# Mutating a minibinder against a PRORP pentacotripeptide-repeat region

The target is the pentacotripeptide-repeat region of a PRORP domain-containing protein from commelinids: MEKAGQEVDVHTYGVLVRALCMEGNMKDARKLFHSMGEKGVKPSNVIYDMMIYGYGRERSSYKALKLIMEMRQKNLVPNSASYGLTIRVLCKDDKCQEAEALLDDMVRAGLQTSESICQALLDAKARLRGSTDVSFV

The starting design is an 87-residue minibinder: QKYSPSQIIYIVYRRSSEPNPNYDELLALLEQARQMYIEAGKKKKATLLLDLIKQLRKQIKKGPNSEVLQDLLLKFAKSSSSDDDDD

Predicted structure:
Amino acid sequence: MEKAGQEVDVHTYGVLVRALCMEGNMKDARKLFHSMGEKGVKPSNVIYDMMIYGYGRERSSYKALKLIMEMRQKNLVPNSASYGLTIRVLCKDDKCQEAEALLDDMVRAGLQTSESICQALLDAKARLRGSTDVSFV
Amino acid sequence: QKYSPSQIIYIVYRRSSEPNPNYDELLALLEQARQMYIEAGKKKKATLLLDLIKQLRKQIKKGPNSEVLQDLLLKFAKSSSSDDDDD
Repeated sequence: MEKAGQEVDVHTYGVLVRALCMEGNMKDARKLFHSMGEKGVKPSNVIYDMMIYGYGRERSSYKALKLIMEMRQKNLVPNSASYGLTIRVLCKDDKCQEAEALLDDMVRAGLQTSESICQALLDAKARLRGSTDVSFV
Repeated sequence: QKYSPSQIIYIVYRRSSEPNPNYDELLALLEQARQMYIEAGKKKKATLLLDLIKQLRKQIKKGPNSEVLQDLLLKFAKSSSSDDDDD
């Protein structure tokens, strides 16, 4: 929003946050996200989902998880893509317990799980079971 | 609504470790997943799942052990995870 708009709305923040997240500049994206709260502009689902996307892409699984939990505390529901990306990154980091807890939250939020999410959890568990089950020395 | 077969496998996996699982319910869920594979034309997966169900029935009959049942479920999940499902 230019001078004539007199205020920066949620949509304008969304465009800026998306651009920074797509560049991988999560430091500046986080600063901008924080400044929204200081200026009394409440982040929308879209802005949260963009931040979660950015953190998921850089493999910051716990930061993405923290934002999902923050959304839920504010009675906002992340989209299925935000849950799915975060669960898959948690699985790749061998954080299966956290990934399962997040899947349980996705169900409690009324979202349908997906075949790919459940398969990712099963695959991660099979990797851990196989590494402890076989004749490793 | 309807669960996918992988969602059903995951549900069975989670419930098999609970105290006093209802094994008849778990087997019925797996048979439901098998029917879904049949309806989708995924014959290889349906056959693998039938073999899993038979192995699970045997293990439950011998004396159920959640760790053994979970191992069998995970072996199925790994063997059926191929994206190349050209029946």

The site is a mostly helical surface running from target Glu100 to Arg129. Binder helix 1 lies against the nonpolar Leu103, Cys118, Leu121 and Leu122, and also reaches the acidic Glu100 and Asp104 and a loop at Thr113. Binder helix 4 runs from target Gln119 across Leu122 to Arg129. Throughout, residues numbered 100 or higher are the target's, and the rest are the binder's.

All structures and binding effects here are computed predictions, and none is measured. Each round mutates the reference, meaning the best design so far, and only improvements are carried forward.

Round 1. Ser6Ala changes a helix 1 serine that rests on Glu115 and hydrogen-bonds to Gln119. The mutation is worth a look, because it improves predicted binding, and it joins the reference. Alanine only grazes Glu115, Cys118, Gln119 and Leu122, so the contacts do not explain the gain. Its preference for helices may contribute.

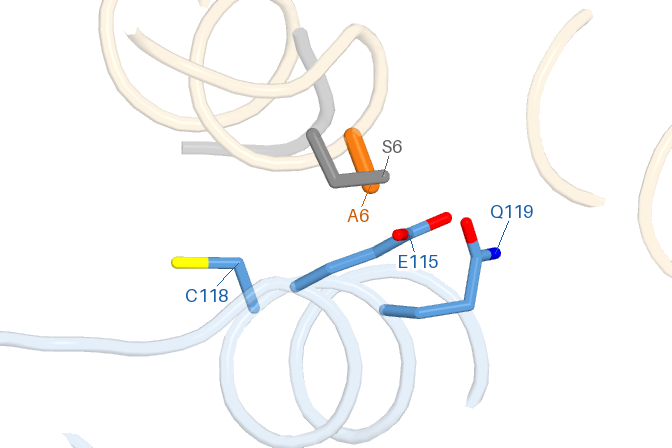
Ser6Ala, with the old side chain gray, the new one orange, and target Glu115, Cys118 and Gln119 blue. The close-ups each come from a single predicted structure, whose polar contacts are dashed; only those that persist from model to model count as bonds in the text.

Round 2. Tyr13Phe removes the hydroxyl from a helix 1 ring that lies against Lys125. Once it is introduced, the design becomes a weaker binder in the prediction. Phenylalanine touches Leu122 and Lys125, while Ala6 replaces Ser4 against Glu115. The hydroxyl may suit the polar surroundings of the lysine, although no lost hydrogen bond accounts for the result.

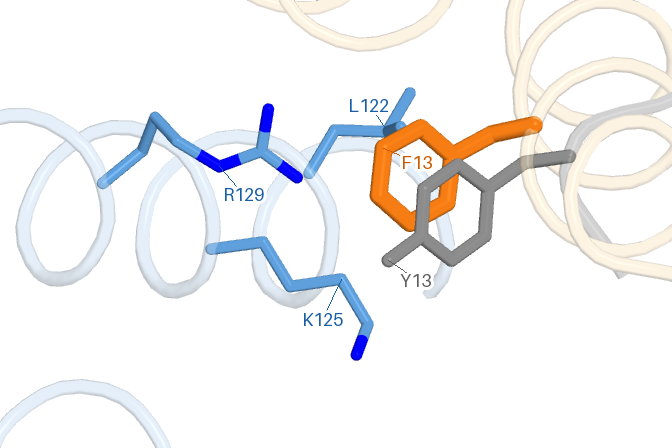
Tyr13Phe beside target Leu122, Lys125 and Arg129.

Round 3. Gln7Leu replaces a helix 1 glutamine that hydrogen-bonds to the backbone and side chain of Thr113 and touches Ser114, Glu115 and Cys118. With it in place, the binder is predicted to underperform the reference. Leucine meets Val107 and Cys118, and the binder shifts. Ser4 trades Glu115 for a hydrogen bond to Thr113, while Glu115 gains contact with Ala6 and a salt bridge with Lys45. Ile9 leaves Leu122, and Leu74 leaves Lys125. The glutamine amide probably anchors helix 1 to the target loop.

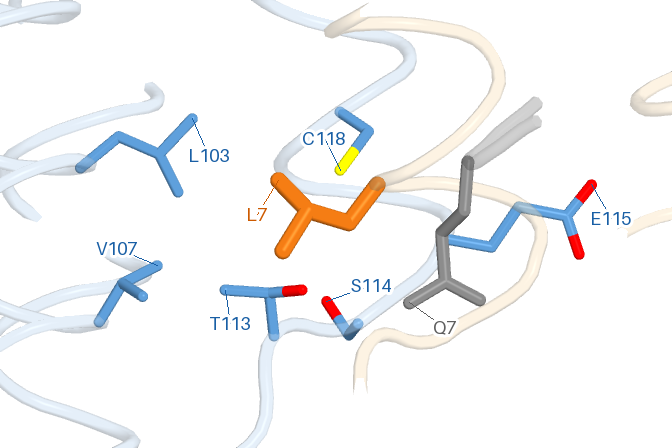
Gln7Leu among target Leu103, Val107, Thr113, Ser114, Glu115 and Cys118.

Round 4. Ala6Asn puts an amide where helix 1 lightly brushes Glu115, Cys118, Gln119 and Leu122. The computed consequence for complex formation is a loss. Asparagine does settle against Glu115, but like the original serine it is more polar than alanine and less favorable in a helix, which may outweigh the contact.

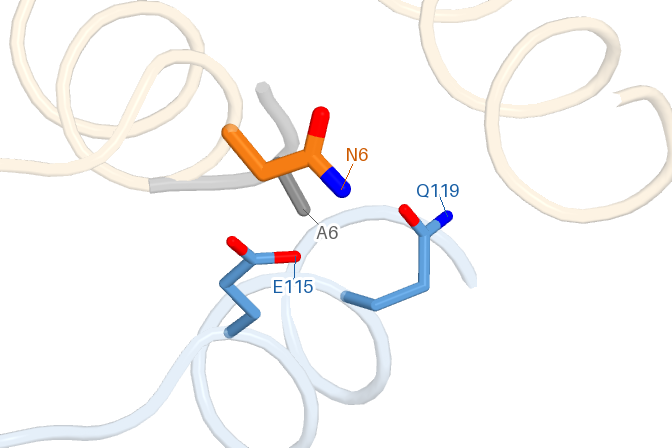
Ala6Asn beside target Glu115 and Gln119.

Round 5. Tyr10Pro replaces the helix 1 tyrosine that hydrogen-bonds to Glu100 and covers Leu103, Cys118, Leu121 and Leu122. The prediction is a large regression from the reference. No reliable bound arrangement emerges, so new contacts cannot be assigned. Losing the aromatic ring probably uncovers the nonpolar patch, and proline may also distort the helix.

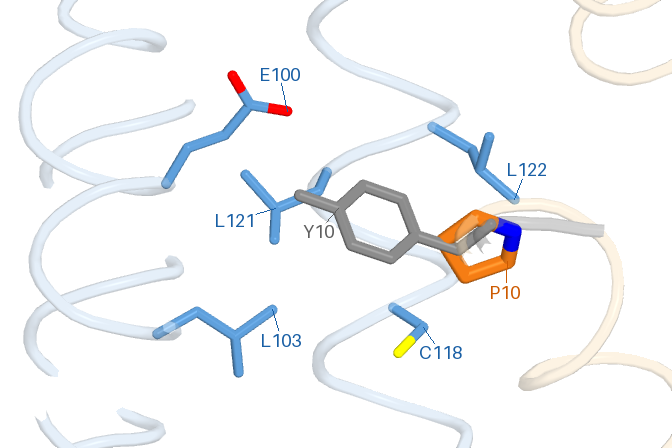
Tyr10Pro laid onto the reference pose, with target Glu100, Leu103, Cys118, Leu121 and Leu122.

Round 6. Ser81Thr adds a methyl group to a helix 4 residue just within reach of Gln119 and Asp123. The mutation is of interest because it does not move predicted binding, and serine stays. Threonine sits more fully against Gln119, but contact at this edge of the interface seems to add little.

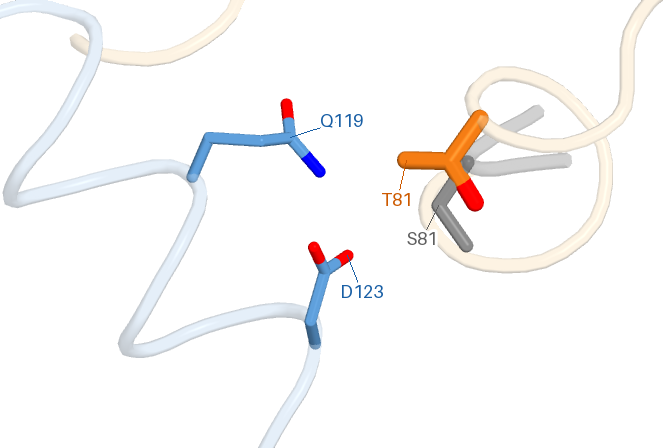
Ser81Thr beside target Gln119 and Asp123.

Round 7. Gln7Met exchanges the glutamine that bonds to Thr113 and touches Ser114, Glu115 and Cys118 for a flexible nonpolar chain. Once it is introduced, the modelled binding becomes weaker. Methionine contacts Leu103, Thr113 and Cys118, and Ala6 meets Glu115. As with leucine, nonpolar contact apparently cannot replace the amide's hydrogen bonds.

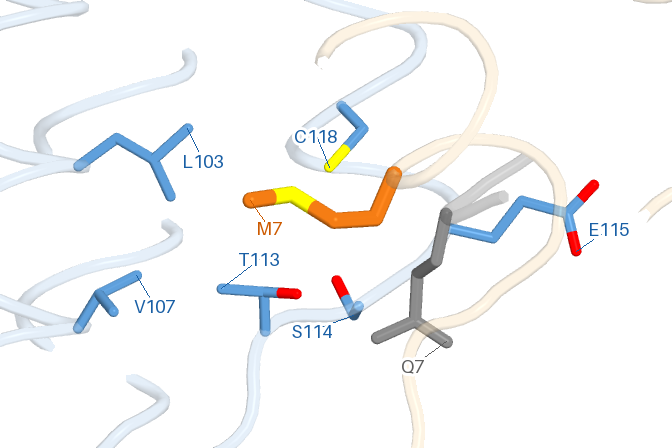
Gln7Met among target Leu103, Val107, Thr113, Ser114, Glu115 and Cys118.

Round 8. Ile9Thr makes a helix 1 residue that leans on Leu122 smaller and more polar. With it in place, the binder is predicted to outperform the reference, so it is carried forward with Ser6Ala. Threonine keeps the Leu122 contact, leaving no obvious explanation at the interface. The extra nonpolar bulk of isoleucine may be unnecessary here.

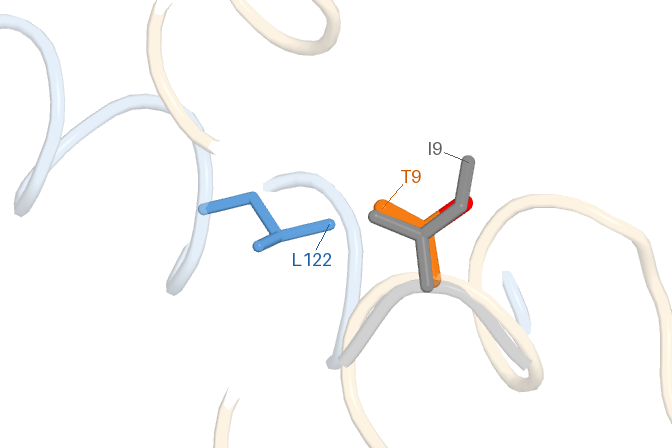
Ile9Thr beside target Leu122.

Round 9. Tyr10Leu substitutes an aliphatic side chain for the ring that bonds to Glu100 and spans Leu103, Cys118, Leu121 and Leu122. The predicted effect on complex formation is a large loss. Leucine touches Leu121, Leu122 and Lys125 but misses Glu100, Leu103 and Cys118. Gln7 loses Ser114 and its bond to the Thr113 backbone, and Ser4 leaves Glu115, which gains a hydrogen bond from Tyr37. Leucine seems too short to span the patch.

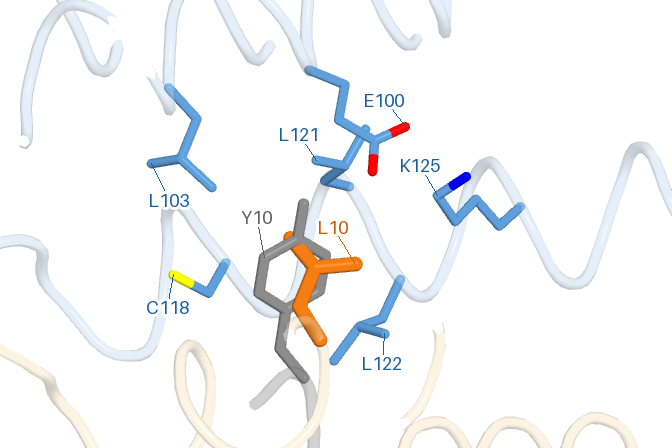
Tyr10Leu among target Glu100, Leu103, Cys118, Leu121, Leu122 and Lys125.

Round 10. Lys78Val replaces a helix 4 lysine that only skims Ala126. The computed result is an improvement on the reference, and the mutation is kept alongside Ser6Ala and Ile9Thr. Valine makes only faint contact with Asp123 and Ala126, so packing hardly explains the gain. A compact, uncharged residue may be easier to accommodate beside this mix of acidic and basic target residues.

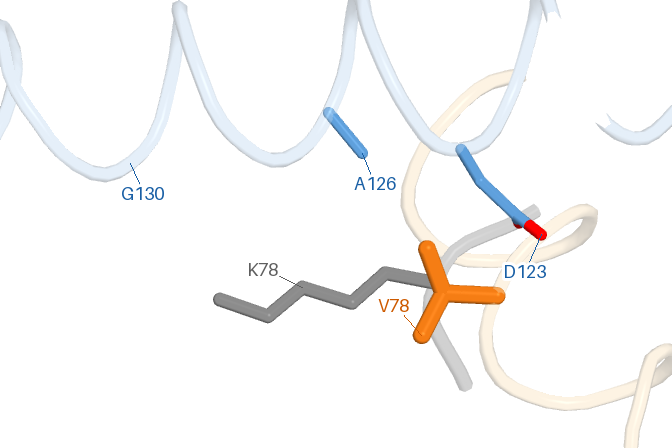
Lys78Val beside target Asp123, Ala126 and Gly130.

Round 11. Glu67Arg reverses the charge of a helix 4 residue whose backbone hydrogen-bonds to Arg129. The mutation merits a look, because it leaves predicted binding about the same, and glutamate stays. The new arginine lies against Arg129, bringing like charges close, and Asp71 no longer packs there. Added contact may offset the repulsion, or this side chain may matter little.

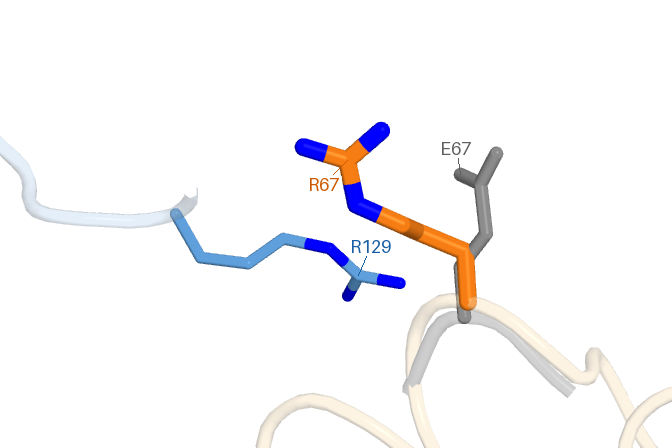
Glu67Arg beside target Arg129.

Round 12. Tyr10Val puts a short, branched residue where tyrosine reaches Glu100, Leu103, Cys118, Leu121 and Leu122. Once it is introduced, the design is expected to be a far weaker binder. It cannot be placed on the target with confidence. Valine has even less reach than leucine and probably leaves much of the patch bare.

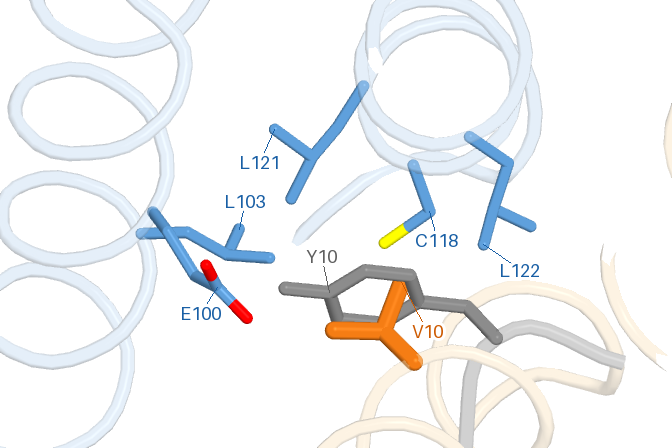
Tyr10Val with target Glu100, Leu103, Cys118, Leu121 and Leu122.

Round 13. Asp71Asn neutralizes a helix 4 aspartate that lies against Arg129 in a salt bridge. With it in place, the binder roughly matches the reference in predicted binding, so aspartate is retained. Asparagine hydrogen-bonds to Arg129 and touches Phe136, while Gln7 picks up Glu115. These contacts may make up for the missing charge pair.

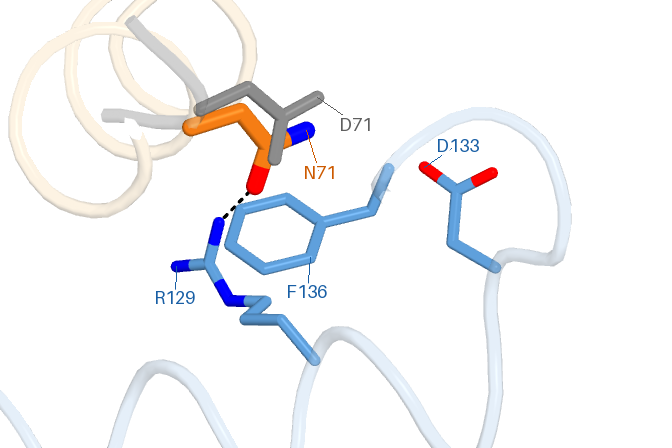
Asp71Asn beside target Arg129, Asp133 and Phe136.

Round 14. Tyr10His brings a smaller, more polar ring to the position that bonds to Glu100 and covers Leu103, Cys118, Leu121 and Leu122. For the modelled complex, the consequence is a large loss. Histidine keeps a hydrogen bond to Glu100 and touches Cys118, Leu121 and Leu122, but no longer packs against Glu100 or Leu103. The hydrogen bond thus appears insufficient without tyrosine's size and nonpolar surface.

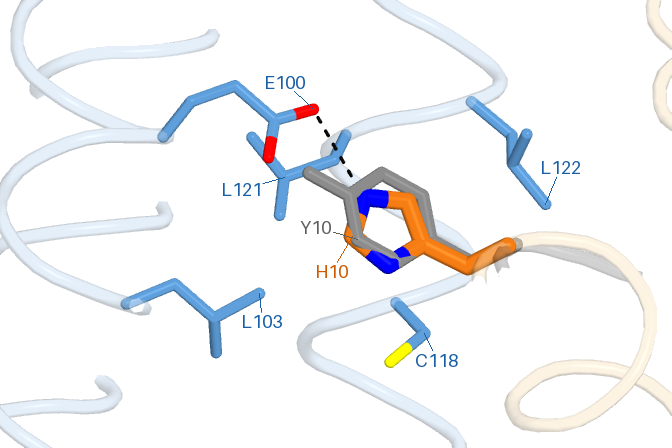
Tyr10His among target Glu100, Leu103, Cys118, Leu121 and Leu122.

Round 15. Ala77Glu adds length and charge to a helix 4 alanine that touches Leu122 and hydrogen-bonds through its backbone to Gln119. The prediction is a steep regression from the reference, with no dependable bound structure. The helices probably approach too closely here for glutamate, and burying its charge against a leucine would be costly.

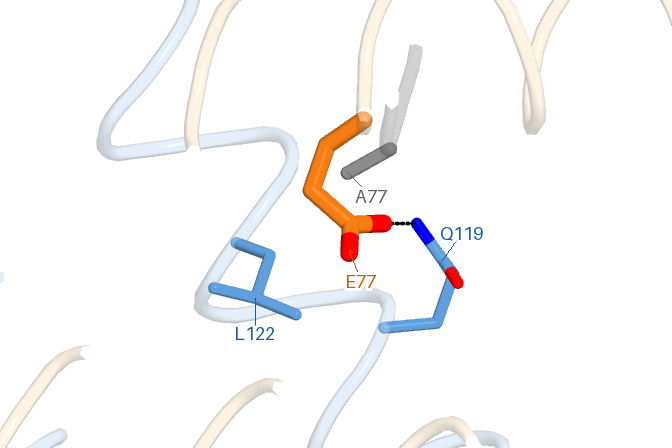
Ala77Glu with target Gln119 and Leu122.

Round 16. Leu74Gln places an amide where a helix 4 leucine nestles among Leu122, Lys125, Ala126 and Arg129. The mutation is notable because it severely impairs predicted binding. The binder's placement becomes uncertain. Leucine's branched, nonpolar shape likely fits a hollow lined partly by the carbon chains of Lys125 and Arg129, and glutamine matches neither that shape nor that chemistry.

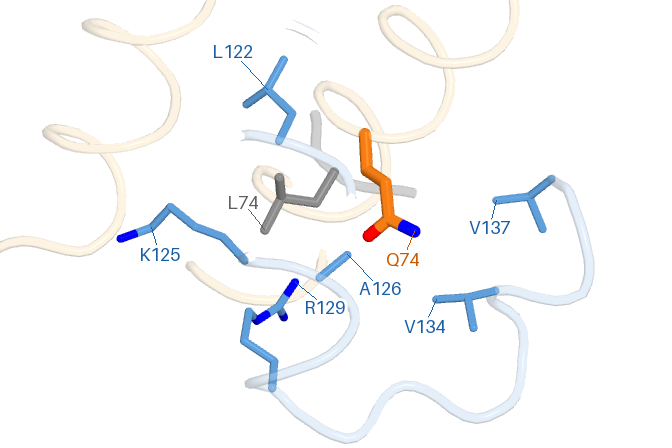
Leu74Gln with target Leu122, Lys125, Ala126, Arg129, Val134 and Val137.

Round 17. Val78Glu introduces an acid where helix 4 lightly brushes Asp123 and Ala126. Once it is in place, the design becomes a weaker binder by prediction. Glutamate forms a salt bridge with Arg129, but that arginine loses its hydrogen bond to Gln70 and its packing with Asp71, and Leu74 leaves Leu122. The new charge pair seems to cost more in neighboring contacts than it supplies.

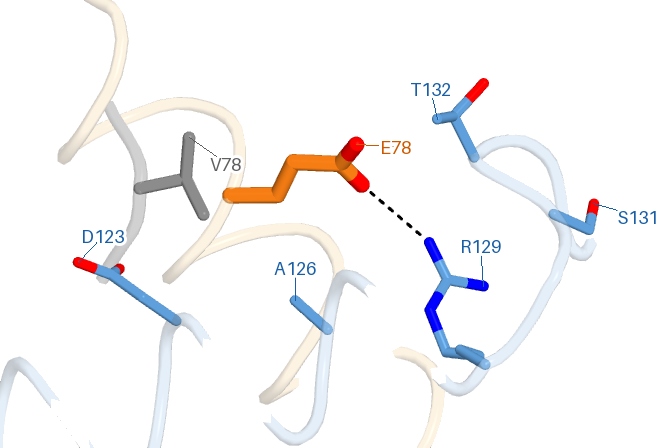
Val78Glu beside target Asp123, Ala126, Arg129, Ser131 and Thr132.

Round 18. Leu74Met replaces the leucine among Leu122, Lys125, Ala126 and Arg129 with an unbranched nonpolar residue. With it in place, the binder is predicted to fall far below the reference, and no trustworthy pose is found. Taken with glutamine, this suggests that the position depends on leucine's shape, since nonpolar character alone does not suffice.

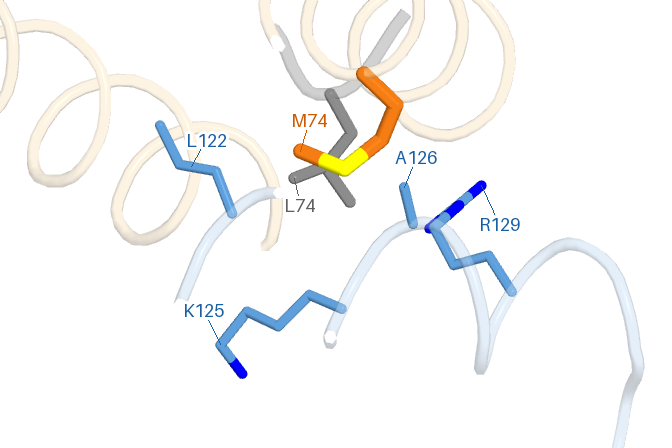
Leu74Met with target Leu122, Lys125, Ala126 and Arg129.

Round 19. Arg14Glu reverses the charge of a helix 1 arginine that rests on Glu100 and forms salt bridges with Glu100 and Asp104. The computed result is a large regression from the reference. The bound arrangement is unresolved, but the likely cause is that attraction to the target's acidic patch turns into repulsion.

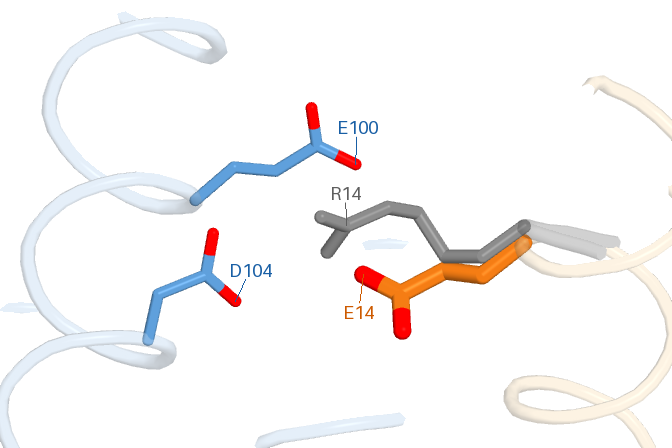
Arg14Glu laid onto the reference pose, with target Glu100 and Asp104.

The best design carries Ser6Ala, Ile9Thr and Lys78Val, and is predicted to bind far better than the start, with a confidently modelled interface: QKYSPAQITYIVYRRSSEPNPNYDELLALLEQARQMYIEAGKKKKATLLLDLIKQLRKQIKKGPNSEVLQDLLLKFAVSSSSDDDDD

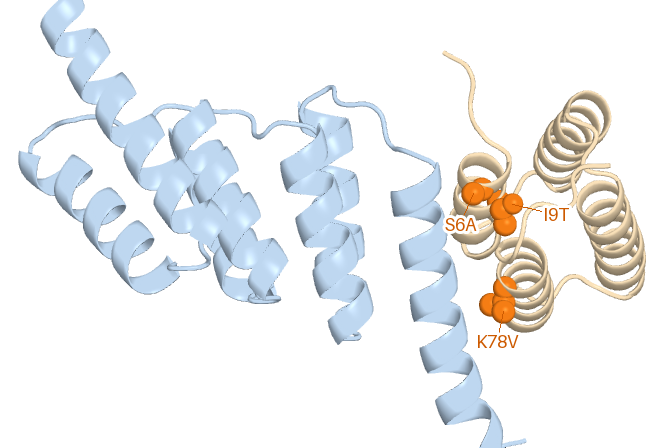
The final complex, with the target pale blue, the binder pale orange, and the side chains from Ser6Ala, Ile9Thr and Lys78Val as orange spheres.

For this target, the predictions favor an interface carried by binder Gln7, Tyr10 and Arg14 on helix 1 and by Leu74 and Ala77 on helix 4. Position 7 suits an amide that can hydrogen-bond to target Thr113. Position 10 calls for tyrosine, which covers the nonpolar patch while reaching Glu100, and position 14 for a positive charge facing Glu100 and Asp104. Around target Leu122, the preference is for branched leucine at 74 and small alanine at 77. Tyrosine is also favored over phenylalanine at 13.

The predicted gains come from compact, uncharged residues at positions with limited contact: alanine at 6, threonine at 9 and valine at 78. Positions 67, 71 and 81 tolerate the substitution tried at each. The predictions argue against shrinking Tyr10, making Gln7 nonpolar, replacing Leu74 with an unbranched chain, putting asparagine at 6, or placing glutamate at 14, 77 or 78, even where it offers a new salt bridge.